The starting design was a 116-residue nanobody modelled against a bacterial HIT domain-containing protein. Residues are numbered sequentially along each chain.

Target: MKEDCIFCKIAAGEIPSKTIYEDEEFRVILDISPAVKGHALIIPKDHYANLFELPEALAVKVMILARKLAAHMKEVLQCDGFNLVQNNGKAAGQTVFHFHMHLIPRFENDGNQDRLCWNQLEVSPEEMEEICSKLKLKEE

Starting nanobody: EVQLVESGGGLVQAGGSLRLSCAASGSTSNIAIMGWYRQAPGKQRVVVASIYRDGDAAYSNSVKGRFTISRDNAKNTVYLQMNSLKPEDTAVYYCWLLTRDYEQYWGQGTQVTVSS

Modelled complex:
Amino acid sequence: MKEDCIFCKIAAGEIPSKTIYEDEEFRVILDISPAVKGHALIIPKDHYANLFELPEALAVKVMILARKLAAHMKEVLQCDGFNLVQNNGKAAGQTVFHFHMHLIPRFENDGNQDRLCWNQLEVSPEEMEEICSKLKLKEE
Amino acid sequence: EVQLVESGGGLVQAGGSLRLSCAASGSTSNIAIMGWYRQAPGKQRVVVASIYRDGDAAYSNSVKGRFTISRDNAKNTVYLQMNSLKPEDTAVYYCWLLTRDYEQYWGQGTQVTVSS
């Protein structure tokens, strides 16, 4: 646990939360500033700043847990859609540097359609090919 | 941008009562949770009680039933009524708040001493 990290304290139960699920590795809480009713956060109990620090085993487990919770929330809330959001770095909107995954149930008229919008970028065919070549990941 | 000022600590006999107050000033519109931590000598600072903007409150197991947290939203002030005090309640009590952006602010602390 990192002593001044708010999400470490929340995950450990040192700060009270509206907890909807807990096991030895994760705590899932309702966000205190929800975008919609049911907006939740999956928070590992150990401190990892972001996706790049998260152990592979926990990366697998968090996705399995997210799928399970999303299915449950869809049943209970009867939402029309669902966002999973995990931000890494200030430029991507991360403000607490403890890994957390947002679970955001969506409704057609929830007033939040602008939240996950980006402007489309026009890229020439040459630029697309160059970017593609640079980003190719080798097998194995 | 938020300042917290505690008052109400002191020396009390076991079984007695104290009431702590904490007023928040500055940029107070973004406050989500207010509460109290305490730090006994040589120990880590731990949560005692917290209260949401809507009045929903939570307590640590060690104080449940003996302490009551309350909040005056008009004054941005949080209170801790501490009844049936025990020597193990002796600590520096810190006012604390959490903003909607998950930023923490702390008071300077007030000493509570419970004698046998």

The nanobody sat on two neighbouring patches. Its CDR3 residues W96, L98, Y102 and Q104 covered a largely hydrophobic surface that included target I6, F7, I10, I15 and I32. Its CDR2 lay along a target loop, with S50 and A58 against P16, and Y52 and D56 against K18. Framework V47 touched target E14.

All structures and effects of sequence changes were inferred from computational predictions, not measured. Each mutant was compared with the reference, the best design up to that point.

## Mutant 1: S50D+R100K

S50D+R100K was a predicted regression from the starting design. In CDR2, D50 lay against target P16 as serine had. In CDR3, R100 had only grazed target I32 and S33, whereas K100 made a backbone hydrogen bond to S33. A carboxylate beside a nonpolar proline ring may have been costly, but the two replacements were not tested separately.

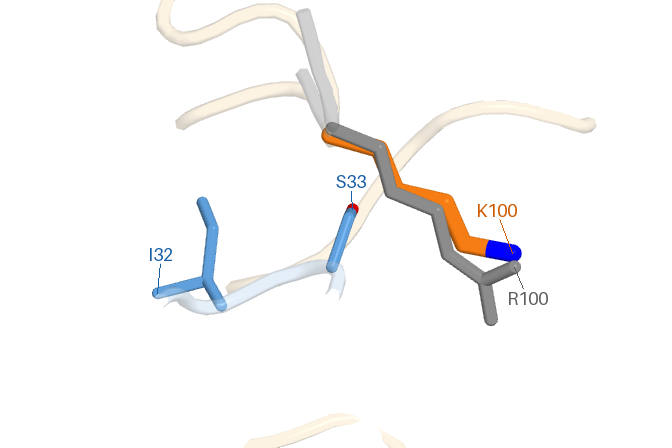
R100K near target I32 and S33, with the old side chain gray, the new one orange and target residues blue. In every panel, a dashed line is a polar contact in that particular model; the discussion ignores those that don't recur across predictions.

## Mutant 2: R100N

No effect on affinity was expected from R100N. The shorter, neutral asparagine rested against target S33, which arginine had scarcely reached. Arginine's length and charge apparently contributed little here.

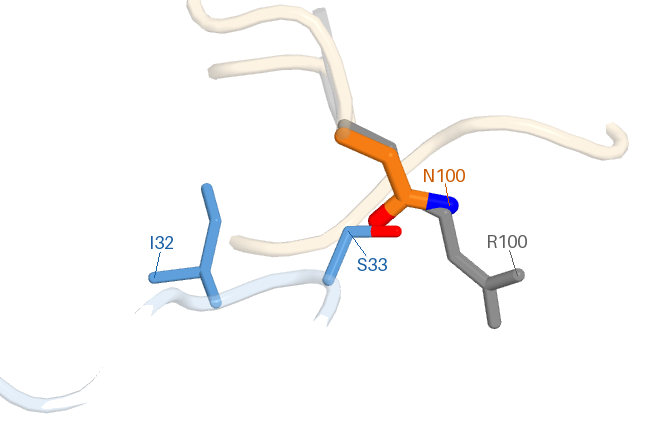
R100N beside target I32 and S33.

## Mutant 3: A58E+T99N

One would expect A58E+T99N to bind more tightly than the reference. In CDR2, position 58 exchanged its contact with target P16 for a salt bridge to K18, while CDR3 position 99 still only brushed target I32. Binder A32 also gained contact with I32, and binder W96 with P16. The charge pair was a plausible cause, though neither replacement was isolated. Both were carried forward.

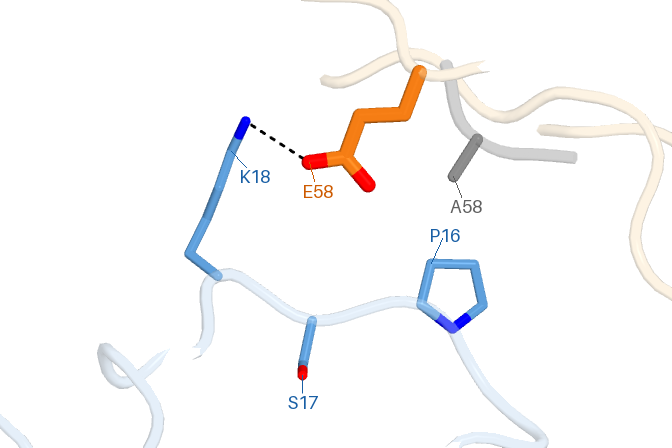
A58E beside target P16, S17 and K18.

## Mutant 4: W96Y

W96Y was predicted to be a large regression. The CDR3 tryptophan had lain against target I15 and P16, but tyrosine made only glancing contact with I6 and I15. New hydrogen bonds from binder Q104 to target K9 and the D4 backbone apparently could not offset losing the broad indole surface.

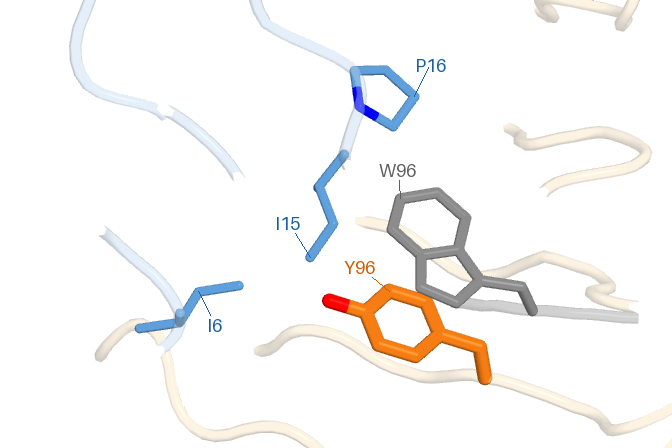
W96Y beside target I6, I15 and P16.

## Mutant 5: R100H

For R100H, no change in affinity was expected. Histidine kept the backbone hydrogen bond to target S33 that arginine made in this reference, and added a bond to the I32 backbone. An extra modelled hydrogen bond did not necessarily bring a gain.

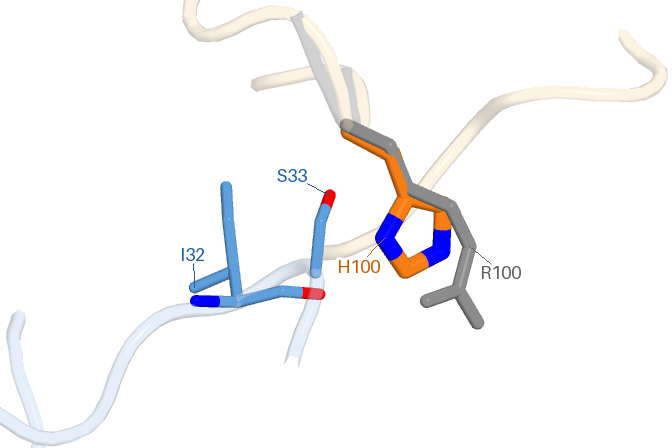
R100H beside target I32 and S33.

## Mutant 6: E58P

The E58P variant would be expected to bind more weakly. The salt bridge to target K18 disappeared, and proline found no lasting contact. This supported a role for the acidic side chain, although proline may also have strained the CDR2 backbone.

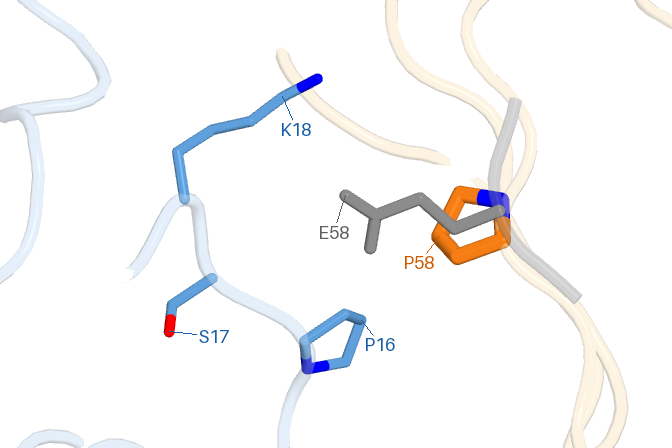
E58P beside target P16, S17 and K18.

## Mutant 7: W96L

W96L was a predicted step back from the reference. Leucine held on to target I15 but lost P16, and binder Q104 again bonded to target D4 and K9. Hydrophobicity alone seemed insufficient without the reach to cover both I15 and P16.

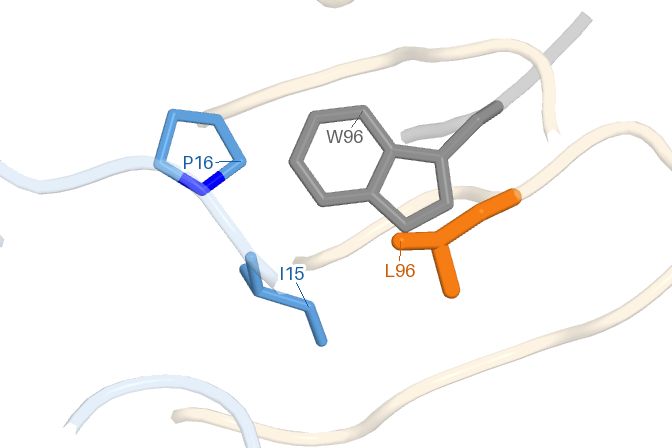
W96L beside target I15 and P16.

## Mutant 8: Y52W

The predicted effect of Y52W on affinity was beneficial. The CDR2 tyrosine had touched only target K18, whereas tryptophan spread across S17, K18 and I32. Its larger ring system probably buried more of the loop, including the nonpolar stem of the lysine. Y52W joined the reference.

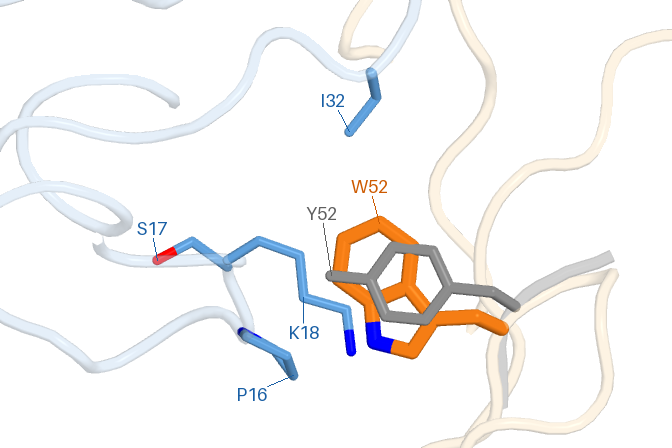
Y52W beside target P16, S17, K18 and I32.

## Mutant 9: W96V

One would expect W96V to bind far more weakly than the reference. Valine lost steady contact with both target I15 and P16, presumably being too short. It fell further below its reference than leucine had, and leucine had at least retained I15.

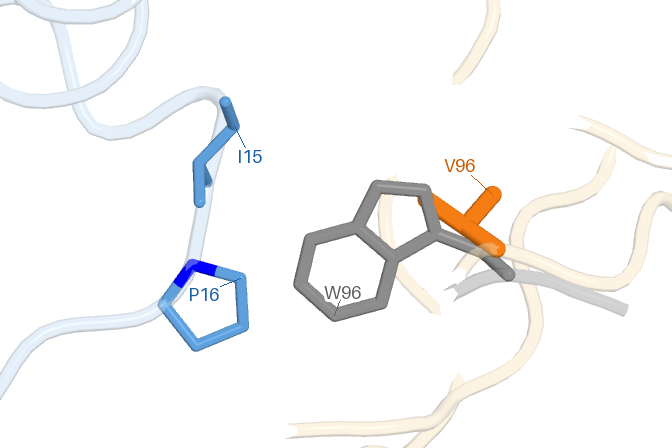
W96V beside target I15 and P16.

## Mutant 10: E103R

E103R brought no predicted change from the reference. Neither side chain at this CDR3 position engaged the target consistently, which probably explained why even a charge reversal was tolerated.

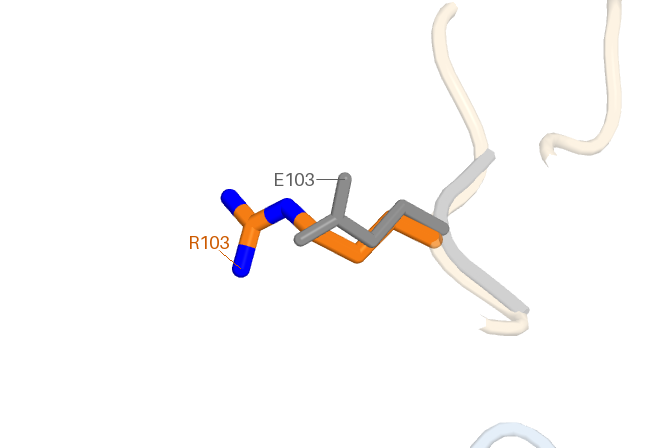
E103R, with no target residue close enough to be drawn.

## Mutant 11: Y102F

The expected effect of Y102F on affinity was detrimental. Phenylalanine preserved the CDR3 ring's contacts with target I6, F7, I10 and I32, but lost the hydrogen bonds to D31 and the I32 backbone. Binder A32 also lost touch with I32. Since only a hydroxyl was removed, that group likely anchored the ring to polar partners within a greasy site.

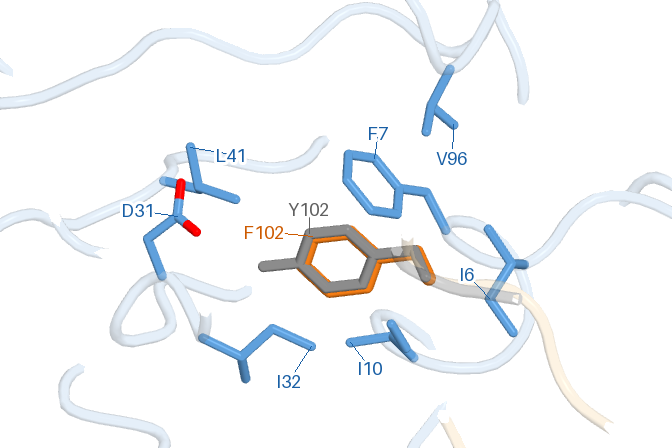
Y102F among target I6, F7, I10, D31, I32, L41 and V96.

## Mutant 12: R100Y

R100Y would be expected to bind more weakly than the reference. Tyrosine kept the backbone hydrogen bond to target S33 and leaned on I32. Binder Y102 gained contact with target D31, while binder A32 lost its contact with I32. The bulky ring may have disturbed nearby packing, though the contacts gave no clear explanation.

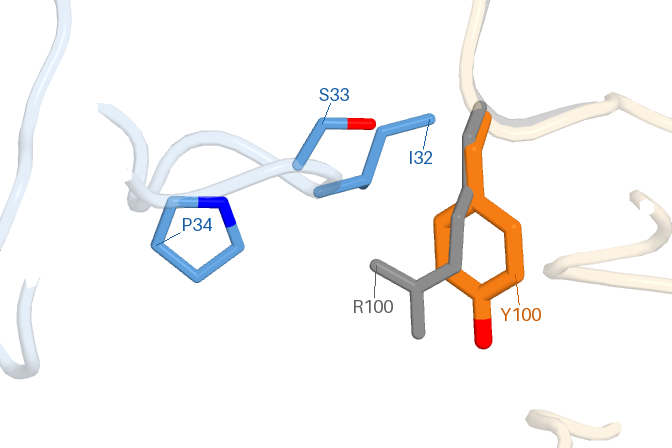
R100Y beside target I32, S33 and P34.

## Mutant 13: A57I

A57I was a predicted improvement on the reference. Neither residue at this CDR2 position made steady target contact. Elsewhere, binder W52 shifted from target I32 to P16, binder Y102 gained contact with D31, and binder R100 lost its backbone bond to S33. Any benefit was presumably indirect, perhaps through the positioning of CDR2. The replacement was kept.

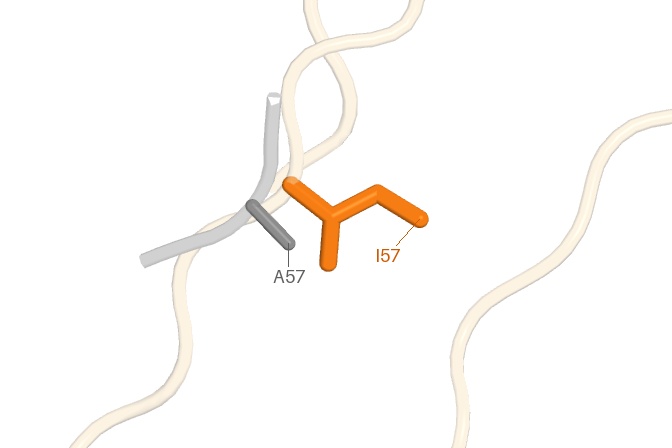
A57I, with no target residue near enough to show.

## Mutant 14: W52I+R100S

The predicted effect of W52I+R100S on affinity was strongly detrimental. Isoleucine retained target P16 but gave up S17 and K18. Serine traded arginine's bond to the target I32 backbone for hydrogen bonds to S33. Binder E58 lost its K18 salt bridge and settled on P16, which binder W96 no longer touched, and framework contacts with target E14 rearranged. A weakened hold on K18 was a plausible cause, but the two replacements could not be separated.

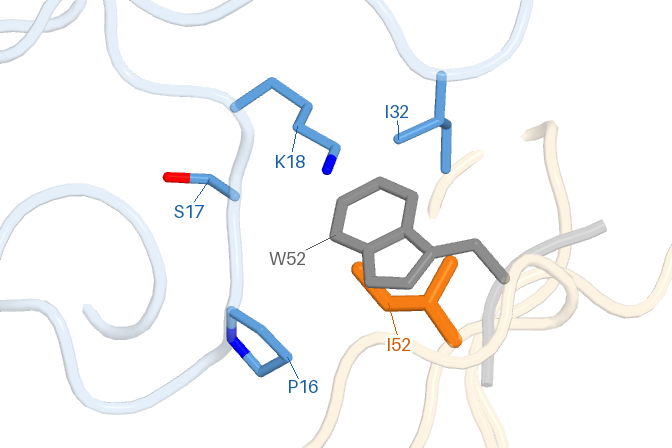
W52I beside target P16, S17, K18 and I32.

## Mutant 15: I57L

One would expect I57L to bind about as tightly as the reference. Leucine, like isoleucine, made no persistent target contact, suggesting that the exact branching of this side chain mattered little.

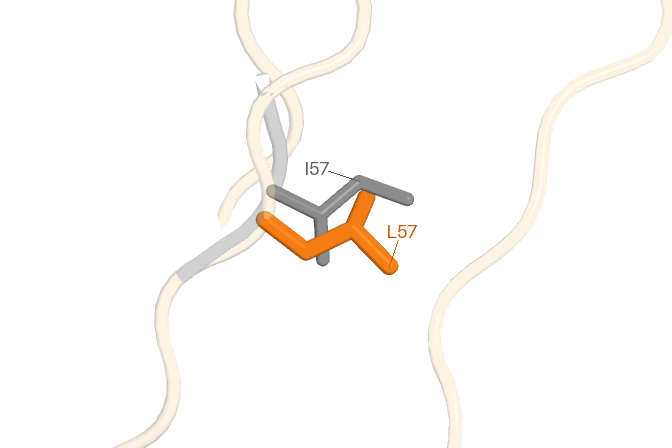
I57L, with no target residue within drawing range.

## The final design and the target's preferences

The best design was mutant 13, carrying Y52W+A57I+A58E+T99N. It was predicted to bind far better than the start, with a confidently modelled interface.

Final nanobody: EVQLVESGGGLVQAGGSLRLSCAASGSTSNIAIMGWYRQAPGKQRVVVASIWRDGDIEYSNSVKGRFTISRDNAKNTVYLQMNSLKPEDTAVYYCWLLNRDYEQYWGQGTQVTVSS

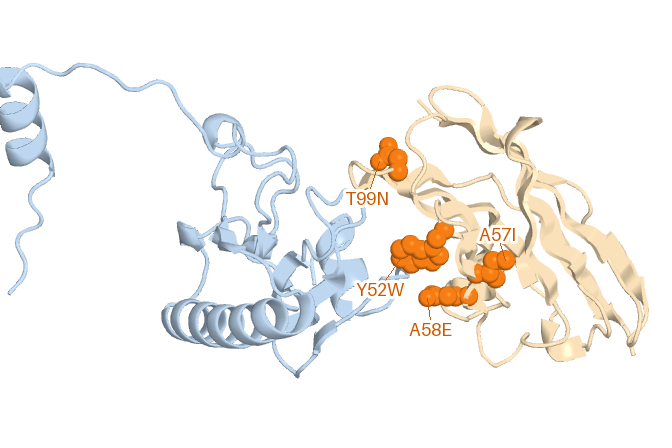
The final complex, with the target pale blue, the binder pale orange and side chains that differ from the start as orange spheres.

The predictions favored large aromatics at three binder positions: W96 over target I15 and P16, W52 along P16 to K18, and Y102 against I6, F7, I10 and I32, with its hydroxyl available to D31 and the I32 backbone. They also favored acidic partners for target K18, supplied by E58 and the unvaried D56. Binder A32, Y37, L98 and Q104 completed the interface but were never replaced.

Away from direct contact, position 57 favored isoleucine or leucine, and position 103 accepted either charge. Position 100 tolerated asparagine or histidine without gain. The predictions argued against smaller side chains at 96, phenylalanine at 102, proline at 58 and tyrosine at 100, and against the pairs S50D+R100K and W52I+R100S.